Client: The site on this phage tail tube protein from Lysinibacillus mixes greasy side chains with polar groups and exposed backbone. How does a nanobody cover the first while finding hydrogen-bond partners for the rest?

The target is: MIFNFKDSVSVVGGIILTGFMDGTPVEAEKNEDTFSQHVGADGAVTYNESADETGTFTFTLKQDSSVLPMLDALLKSKEPFNVSITDSKRKKRVSGLNCHFSKNPTFSRGAEVDAVEYTILAAQYKED

The starting nanobody is: EVQLVESGGGLVQPGGSLRLSCAASGFTFSFYVMSWVRQAPGKGLEWIGRIFSGDVTEYNPSLESLVTISRDNSKNTLYLQMNSLRAEDTATYYCARDIVFLDYYDPFDFDYWGQGTTVTVSS

Predicted starting complex, target first:
């Protein structure tokens, strides 16, 4: 699920995120389909429910975002945290429970530093 | 191990001001959203507002003009400033560690609460 920043609030642990890159700076998705469908040779349909409740959040921020030091402190702490993304106009919410950063952020250096991308894995991913 | 201890309650005259404090320990305070909640005698809980780690605040619209929430992460302390107090603001005030789920089924989704401090607004 991709959110437009303008009408949504993203919270990582206790941190409300600001300073997003343009384009698609917020992505959230469940890692596996909830059900898969099998159609037998006789036309009978079987549904399989995945036990995988995990999800992935990707946040892309400007290098000068004021929240980077707090995000980096949270990453280095290795403490679990929760993630919430709320679109108040559309009453959509995506949440992740028992989350960790999957890796160090991706980050460019040079004459211009454009973006920092954080990848977060959730043990339990839920869309409302 | 997580502890939240409110202080600063007491008797105040109508129109007066009061600042409450909440001392936090047993967790990394700066990583958490904190909320203030109150309960008037014989009434239900009323959410006052919350403050994020970066000092962004969100308030109950009915109280927004009367209150200011702040925090000092270096002192692990949450504050509630209340102004122009009225008799109806008489309540026990609690700080709480906020999970920040705007849960349709649980609007007070907090995992730890303080013991509360009582504010009485009376002449």
């Amino acid at each position: 699920m991709i959110f437009n920043f303008k009408d949504s609030v993203s919270v990582v642990g206790g941190i409300i995120l600001t300073g997003f890159m343009d384009g698609t700076p917020v992505e959230a998705e469940k890692n596996e389909d909830t059900f898969s469908q099998h159609v037998g040779a006789d036309g009978a349909v079987t549904y399989n429910e995945s036990a995988d409740e995990t999800g992935t959040f990707t946040f892309t921020l400007k290098q000068d975002s004021s929240v980077l030091p707090m995000l980096d402190a949270l990453l280095k702490s290795k403490e679990p945290f929760n993630v919430s993304i709320t679109d108040s106009k559309r009453k959509k919410r995506v949440s992740g429970l028992n989350c960790h950063f999957s890796k160090n952020p991706t980050f460019s250096r040079g004459a211009e530093v454009d973006a920092v991308e954080y990848t977060i894995l959730a043990a339990q991913y839920k869309e409302d | 191990e997580v502890q939240l201890v409110e202080s600063g309650g007491g008797l105040v005259q109508p129109g007066g001001s009061l600042r409450l404090s909440c001392a936090a320990s047993g967790f990394t305070f700066s990583f958490y959203v904190m909320s203030w909640v109150r309960q008037a005698p014989g009434k239900g809980l009323e959410w006052i507002g919350r403050i994020f780690s970066g000092d962004v605040t969100e308030y109950n619209p009915s109280l927004e003009s009367l209150v200011t929430i702040s925090r000092d992460n270096s002192k692990n302390t949450l504050y509630l400033q209340m102004n122009s107090l009225r008799a109806e603001d008489t309540a026990t005030y609690y700080c709480a560690r906020d999970i920040v789920f705007l849960d349709y089924y649980d609007p007070f989704d907090f995992d730890y609460w303080g013991q509360g401090t009582t504010v009485t607004v009376s002449s």

Consultant: We can follow that through mutations, each round building on the best design so far, the template. All structures and binding effects here are predictions, with no binder made or tested. Numbering is sequential along each chain, not an antibody scheme.

Client: What happens on changing the binder's phenylalanine 101 to tyrosine, in CDR3?

Consultant: The modelled interaction is essentially unchanged, so the template stays. Phe101 only grazes the target's Val83, Arg93 and Ser95. Tyrosine rests against Arg93 and makes a backbone hydrogen bond to it, without evident benefit.

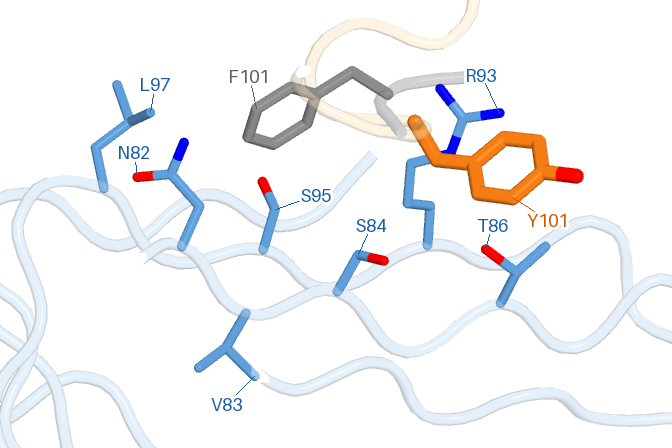
Phenylalanine 101 to tyrosine, with the old side chain gray, the new one orange, and target residues including Val83, Arg93 and Ser95 blue. Throughout, dashed lines are the polar contacts of just the one model drawn; some don't hold up in repeat predictions, and the text doesn't count them.

Client: And valine 33 to threonine, phenylalanine 52 to tyrosine and valine 100 to threonine, one in each CDR?

Consultant: The modelled interaction gets weaker. In the template, Val33 lies against the target's Gly14, Phe52 against Val11 and Ile16, and Val100 against Val11. The variant cannot be placed reliably. Adding three hydroxyls to largely nonpolar contacts may be costly, but their effects cannot be separated.

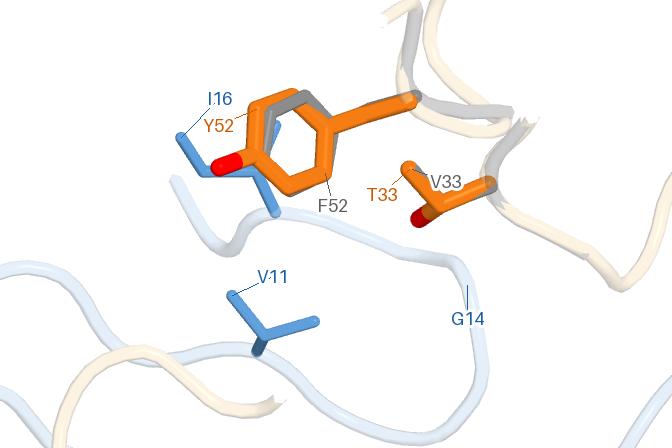
Phenylalanine 52 to tyrosine and valine 33 to threonine, beside target Val11, Gly14 and Ile16.

Client: What about valine 33 to proline, phenylalanine 52 to histidine and serine 53 to arginine?

Consultant: This also weakens the modelled interaction. Ser53, in CDR2, holds the target's Gly14 with two hydrogen bonds, one purely between backbones. Arginine might not fit so close a spot, though three mutations and no dependable structure leave the cause open.

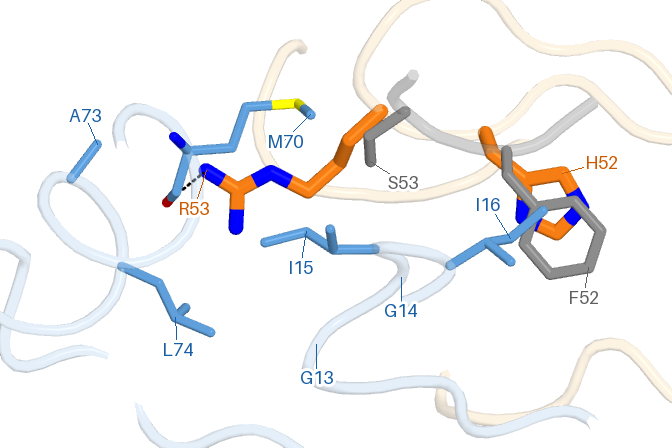
Serine 53 to arginine and phenylalanine 52 to histidine, near target Gly14, Ile16 and Met70.

Client: Phenylalanine 52 to leucine, alone?

Consultant: Predicted binding weakens, and the binder's position becomes uncertain. Leucine is still hydrophobic, so the target's Val11 and Ile16 seem to favor the ring's size or flat shape.

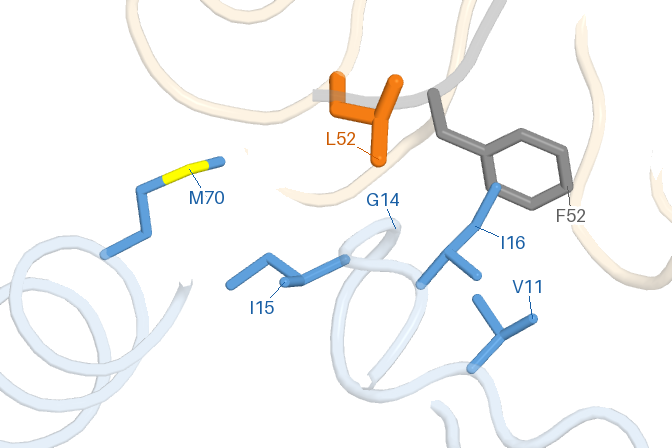
Phenylalanine 52 to leucine, with target Val11 and Ile16.

Client: How about valine 56 to isoleucine in CDR2, with valine 100 to glycine and leucine 102 to tyrosine in CDR3?

Consultant: The modelled interaction gets much stronger, and this becomes the template. Ile56 keeps valine's contact with the target's Ile16. Position 100 trades packing against Val11 for a backbone hydrogen bond to Ser84. Where Leu102 made a backbone hydrogen bond to Arg93, Tyr102 covers Val9, Val11 and Thr86 and makes backbone bonds to Ser84 and Thr86.

The binder's Ile99 also gains a backbone bond to Asn82, and its Phe101 settles against Val83. Glycine's flexibility may let CDR3 lie along the target's strands while tyrosine takes over the packing, but no single mutation can take the credit.

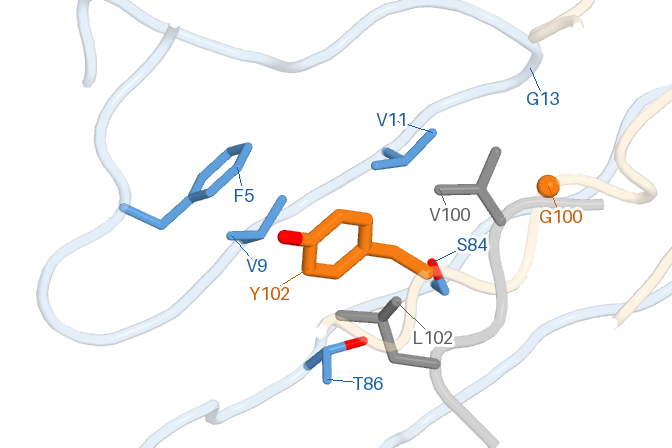
Leucine 102 to tyrosine and valine 100 to glycine, with target Val9, Val11, Ser84 and Thr86.

Client: What of isoleucine 56 to aspartate, proline 107 to tyrosine and aspartate 109 to asparagine?

Consultant: The modelled interaction becomes far weaker, with no trustworthy placement. In the template's CDR3, Pro107 has no lasting contact and Asp109 only brushes the target's Arg93. Ile56 sits against the target's Ile16, so a charge on that greasy surface is a plausible but unproven cause.

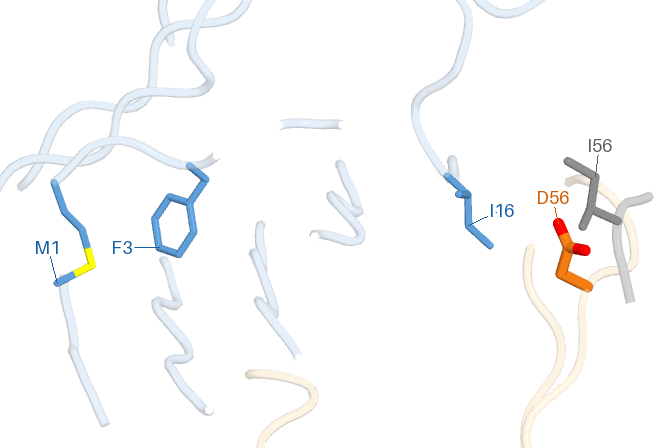
Isoleucine 56 to aspartate, near target Met1, Phe3 and Ile16.

Client: Phenylalanine 52 to threonine?

Consultant: Predicted binding is far weaker, and no clear arrangement emerges. A small polar side chain presumably cannot cover the target's Val11 and Ile16 as the ring does.

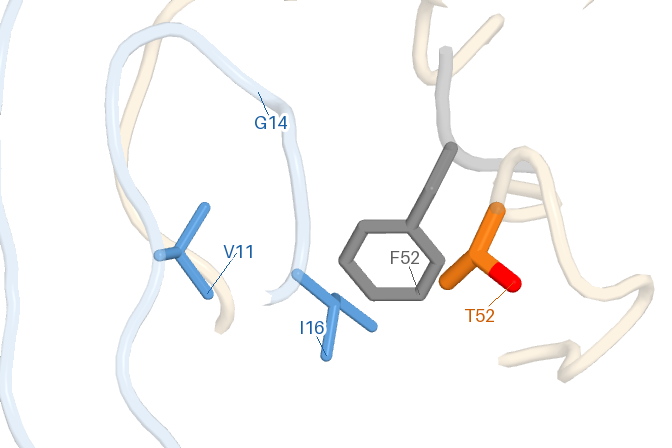
Phenylalanine 52 to threonine, with target Val11, Gly14 and Ile16.

Client: And threonine 28 to histidine in CDR1, with isoleucine 99 to threonine and tyrosine 102 to isoleucine?

Consultant: The modelled interaction weakens, and the binder docks differently. Position 28 exchanges a hydrogen bond to the target's Glu79 for contact with Met70. The backbone bond from position 99 moves from Asn82 to Gly14. Ile102 lies against Asn82, Ser95 and Leu97, leaving tyrosine's patch at Val9, Val11 and Thr86. These new contacts apparently fail to repay the lost ones.

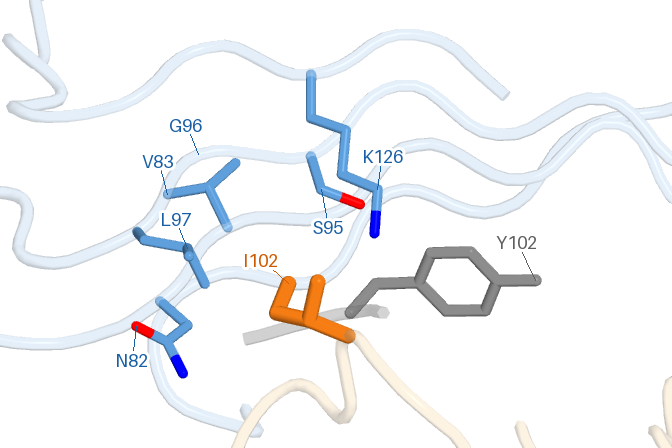
Tyrosine 102 to isoleucine, with target Asn82, Ser95 and Leu97.

Client: What about tyrosine 32 to phenylalanine, phenylalanine 52 to threonine and glutamate 58 to arginine?

Consultant: That round leaves the modelled interaction much weaker, without a credible structure. In the template, Tyr32 of CDR1 skims the target's Gly14 and Pro80, and Glu58 of CDR2 has no stable partner. Thr52 causes a large loss alone, so it could suffice here.

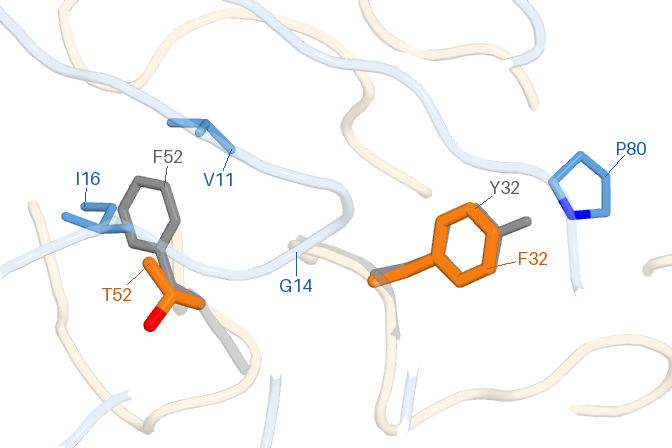
Tyrosine 32 to phenylalanine and phenylalanine 52 to threonine, near target Val11, Gly14, Ile16 and Pro80.

Client: Phenylalanine 31 to aspartate, phenylalanine 52 to tyrosine and aspartate 109 to isoleucine?

Consultant: Predicted binding weakens sharply. Phe31, in CDR1, bonds backbone to backbone with the target's Gly14 and nestles against Ala73, Leu74, Ser77 and Glu79. Aspartate would remove the ring and bring a like charge near Glu79. However, the variant's placement is unresolved, and the other two mutations may contribute.

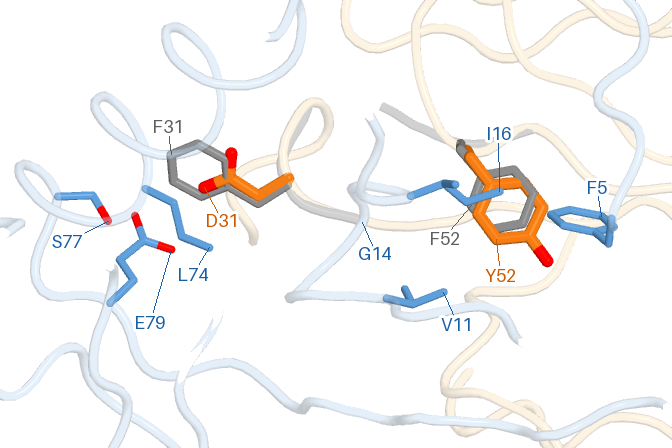
Phenylalanine 31 to aspartate and phenylalanine 52 to tyrosine, with target Ile16, Leu74, Ser77 and Glu79.

Client: What does phenylalanine 101 to threonine do?

Consultant: It makes the modelled interaction weaker. In this template Phe101 spreads across the target's Asn82 to Ser84 and Ser95 to Leu97, whereas threonine packs only against Arg93. The binder shifts and loses its backbone bonds to Asn82 and Ser84. Gains elsewhere, including a salt bridge from its Asp109 to Arg93, do not compensate, which suggests that the ring helps seat the loop.

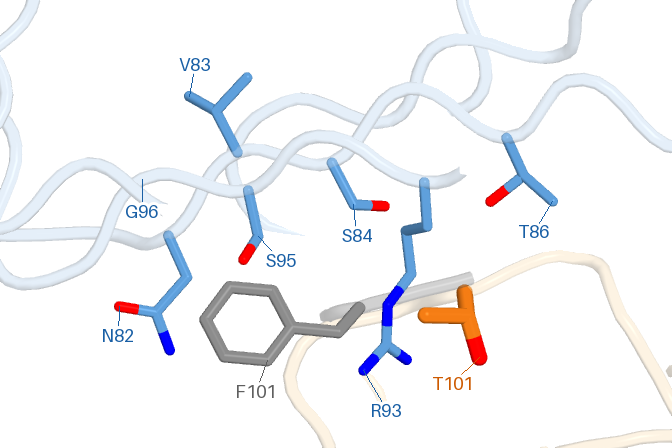
Phenylalanine 101 to threonine, with target Asn82, Val83, Ser84, Arg93 and Ser95.

Client: And aspartate 109 to glutamate?

Consultant: The modelled interaction gets stronger, and Glu109 joins the template. Aspartate scarcely reaches the target's Arg93, while glutamate forms a salt bridge with it. The extra methylene probably delivers the same charge without the binder having to move.

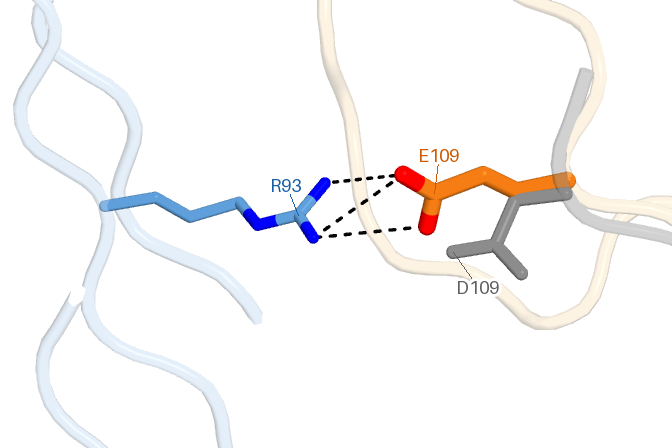
Aspartate 109 to glutamate, beside target Arg93.

Client: Tyrosine 32 to lysine?

Consultant: Here predicted binding weakens. Tyrosine has only a glancing contact with the target's Gly14, and lysine with Pro80. Elsewhere the binder gains contacts, including a salt bridge from its Asp103 to Arg93, but its Gly100 and Phe101 lose backbone bonds to Ser84 and Arg93. The effect looks indirect.

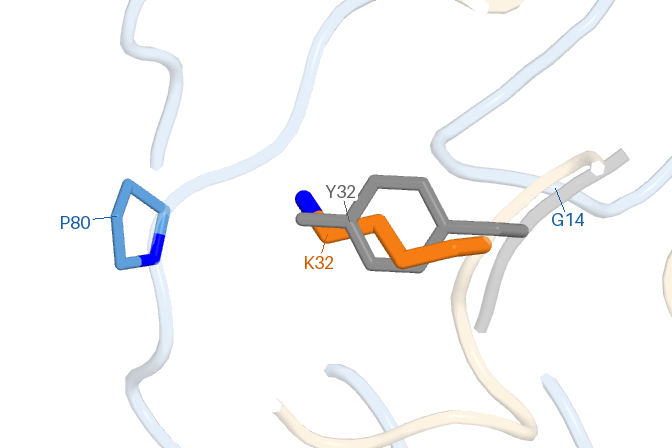
Tyrosine 32 to lysine, near target Gly14 and Pro80.

Client: What about phenylalanine 101 to tyrosine on the current template?

Consultant: This time the modelled interaction gets weaker. Tyrosine hydrogen-bonds to the target's Ser95 but gives up Asn82, Val83, Gly96 and Leu97. The binder shifts, its Tyr102 leaving Val11 and its Ile99 losing the bond to Asn82. The same mutation is neutral in the starting design, so the hydroxyl perhaps matters only once the ring is closely surrounded.

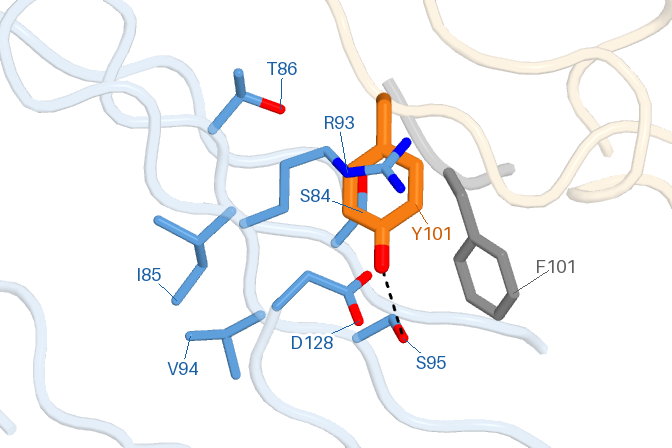
Phenylalanine 101 to tyrosine, with target Ser84, Arg93, Val94 and Ser95.

Client: Valine 33 to tyrosine?

Consultant: A much weaker modelled interaction results, with no convincing placement. Val33 sits directly against the target's Gly14, where there is probably no room for a large ring.

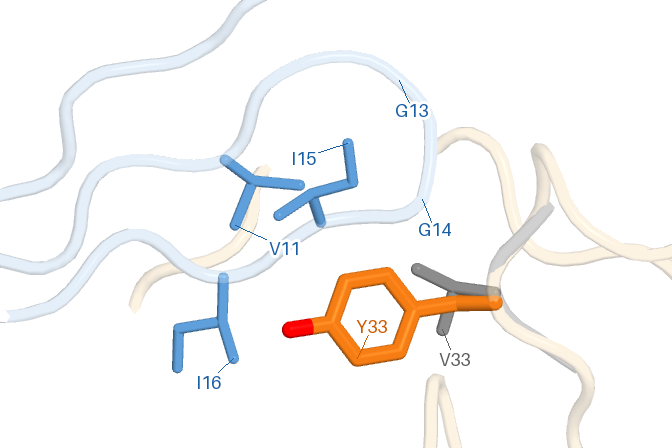
Valine 33 to tyrosine, near target Val11, Gly13, Gly14 and Ile16.

Client: And glycine 54 to leucine, in CDR2?

Consultant: The modelled interaction strengthens, and the mutation is carried forward. Glycine hardly meets the target's Met70, whereas leucine lies against both Val67 and Met70. The binder's Phe31 and Ser53 now reach Met70 too. Leucine appears to cover a hydrophobic stretch of helix that glycine leaves open.

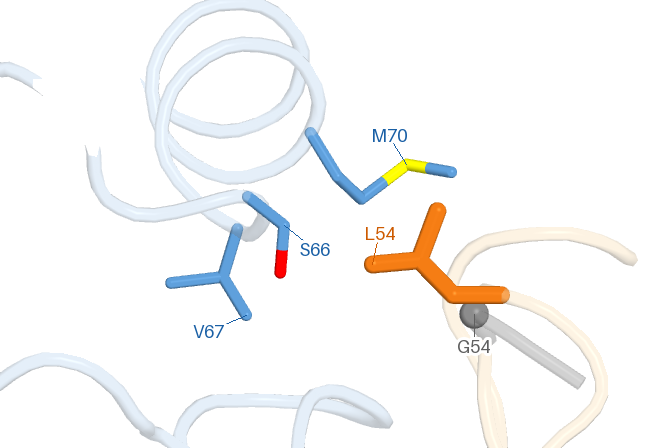
Glycine 54 to leucine, with target Ser66, Val67 and Met70.

Client: Tyrosine 32 to histidine?

Consultant: Predicted binding gets weaker. Tyrosine's faint contacts with the target's Gly14 and Pro80 disappear, the binder's Ser53 and Leu54 lose Met70, and its Gly100 loses the bond to Ser84. As with lysine, direct contacts explain little, so Tyr32 may support the surrounding loops.

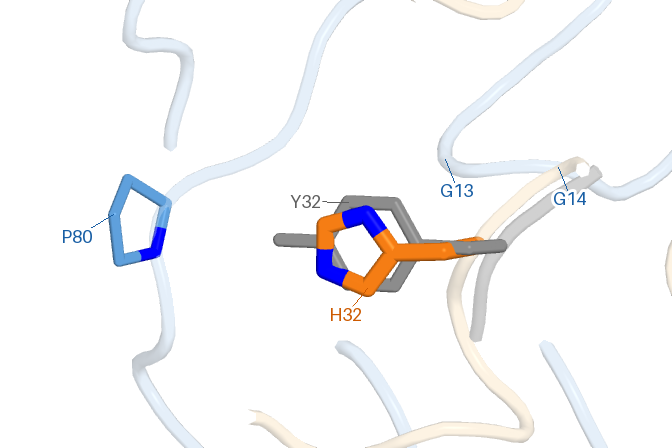
Tyrosine 32 to histidine, near target Gly13, Gly14 and Pro80.

Client: Phenylalanine 31 to histidine?

Consultant: The modelled interaction becomes far weaker. Phe31 contacts the target's Met70, Ala73, Leu74, Ser77 and Glu79. With histidine the binder sits differently: the backbone bond moves from Gly14 to Ile16, and His31 hydrogen-bonds to Ser66 while touching Val67 and Met70. A smaller, more polar ring seems unable to hold the original position.

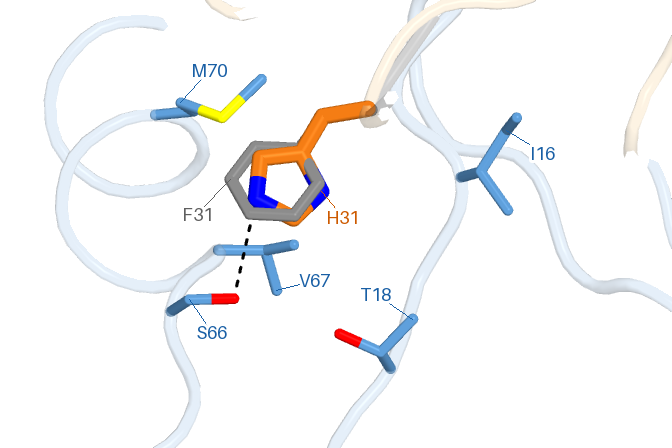
Phenylalanine 31 to histidine, with target Ile16, Ser66, Val67 and Met70.

Client: Which design comes out best overall?

Consultant: The one carrying glycine 54 to leucine, valine 56 to isoleucine, valine 100 to glycine, leucine 102 to tyrosine and aspartate 109 to glutamate. Its modelled interaction is far stronger than the starting design's, and its interface is predicted with confidence.

Its sequence is: EVQLVESGGGLVQPGGSLRLSCAASGFTFSFYVMSWVRQAPGKGLEWIGRIFSLDITEYNPSLESLVTISRDNSKNTLYLQMNSLRAEDTATYYCARDIGFYDYYDPFEFDYWGQGTTVTVSS

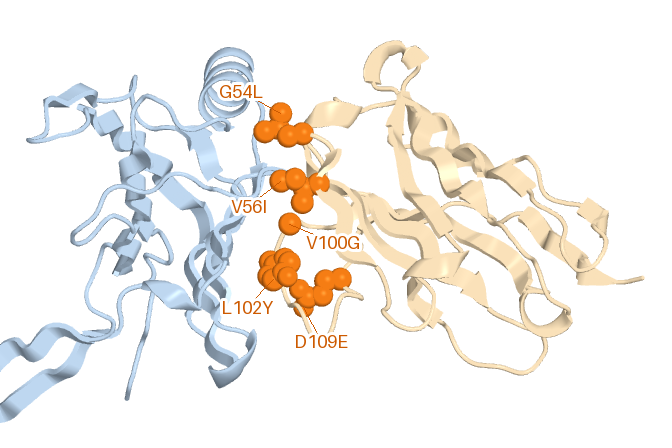
The whole final complex, with the target pale blue, the binder pale orange and side chains that differ from the start as orange spheres.

Client: So what does this target want from a binder?

Consultant: The predictions favor hydrophobic packing around backbone hydrogen bonds. On the target's helical surface, that means the binder's Phe31 and an aliphatic side chain like Leu54. Around the target's Gly14 and Ile16, they favor a compact Val33 and a phenyl ring at 52. Small Ser53 and nonpolar Ile56 fit there too, though neither is varied alone.

Along the target's strands, they favor backbone bonds from binder residues 99 to 102, with phenylalanine at 101 and the combination of Gly100 and Tyr102. Glutamate at 109 supplies the reach to the target's Arg93, and Tyr32 is worth keeping despite its sparse contacts.

The predictions argue against smaller or more polar replacements for the three phenylalanines at 31, 52 and 101, against bulk at 33, and against accepting a new hydrogen bond or salt bridge at the expense of established packing and backbone bonds.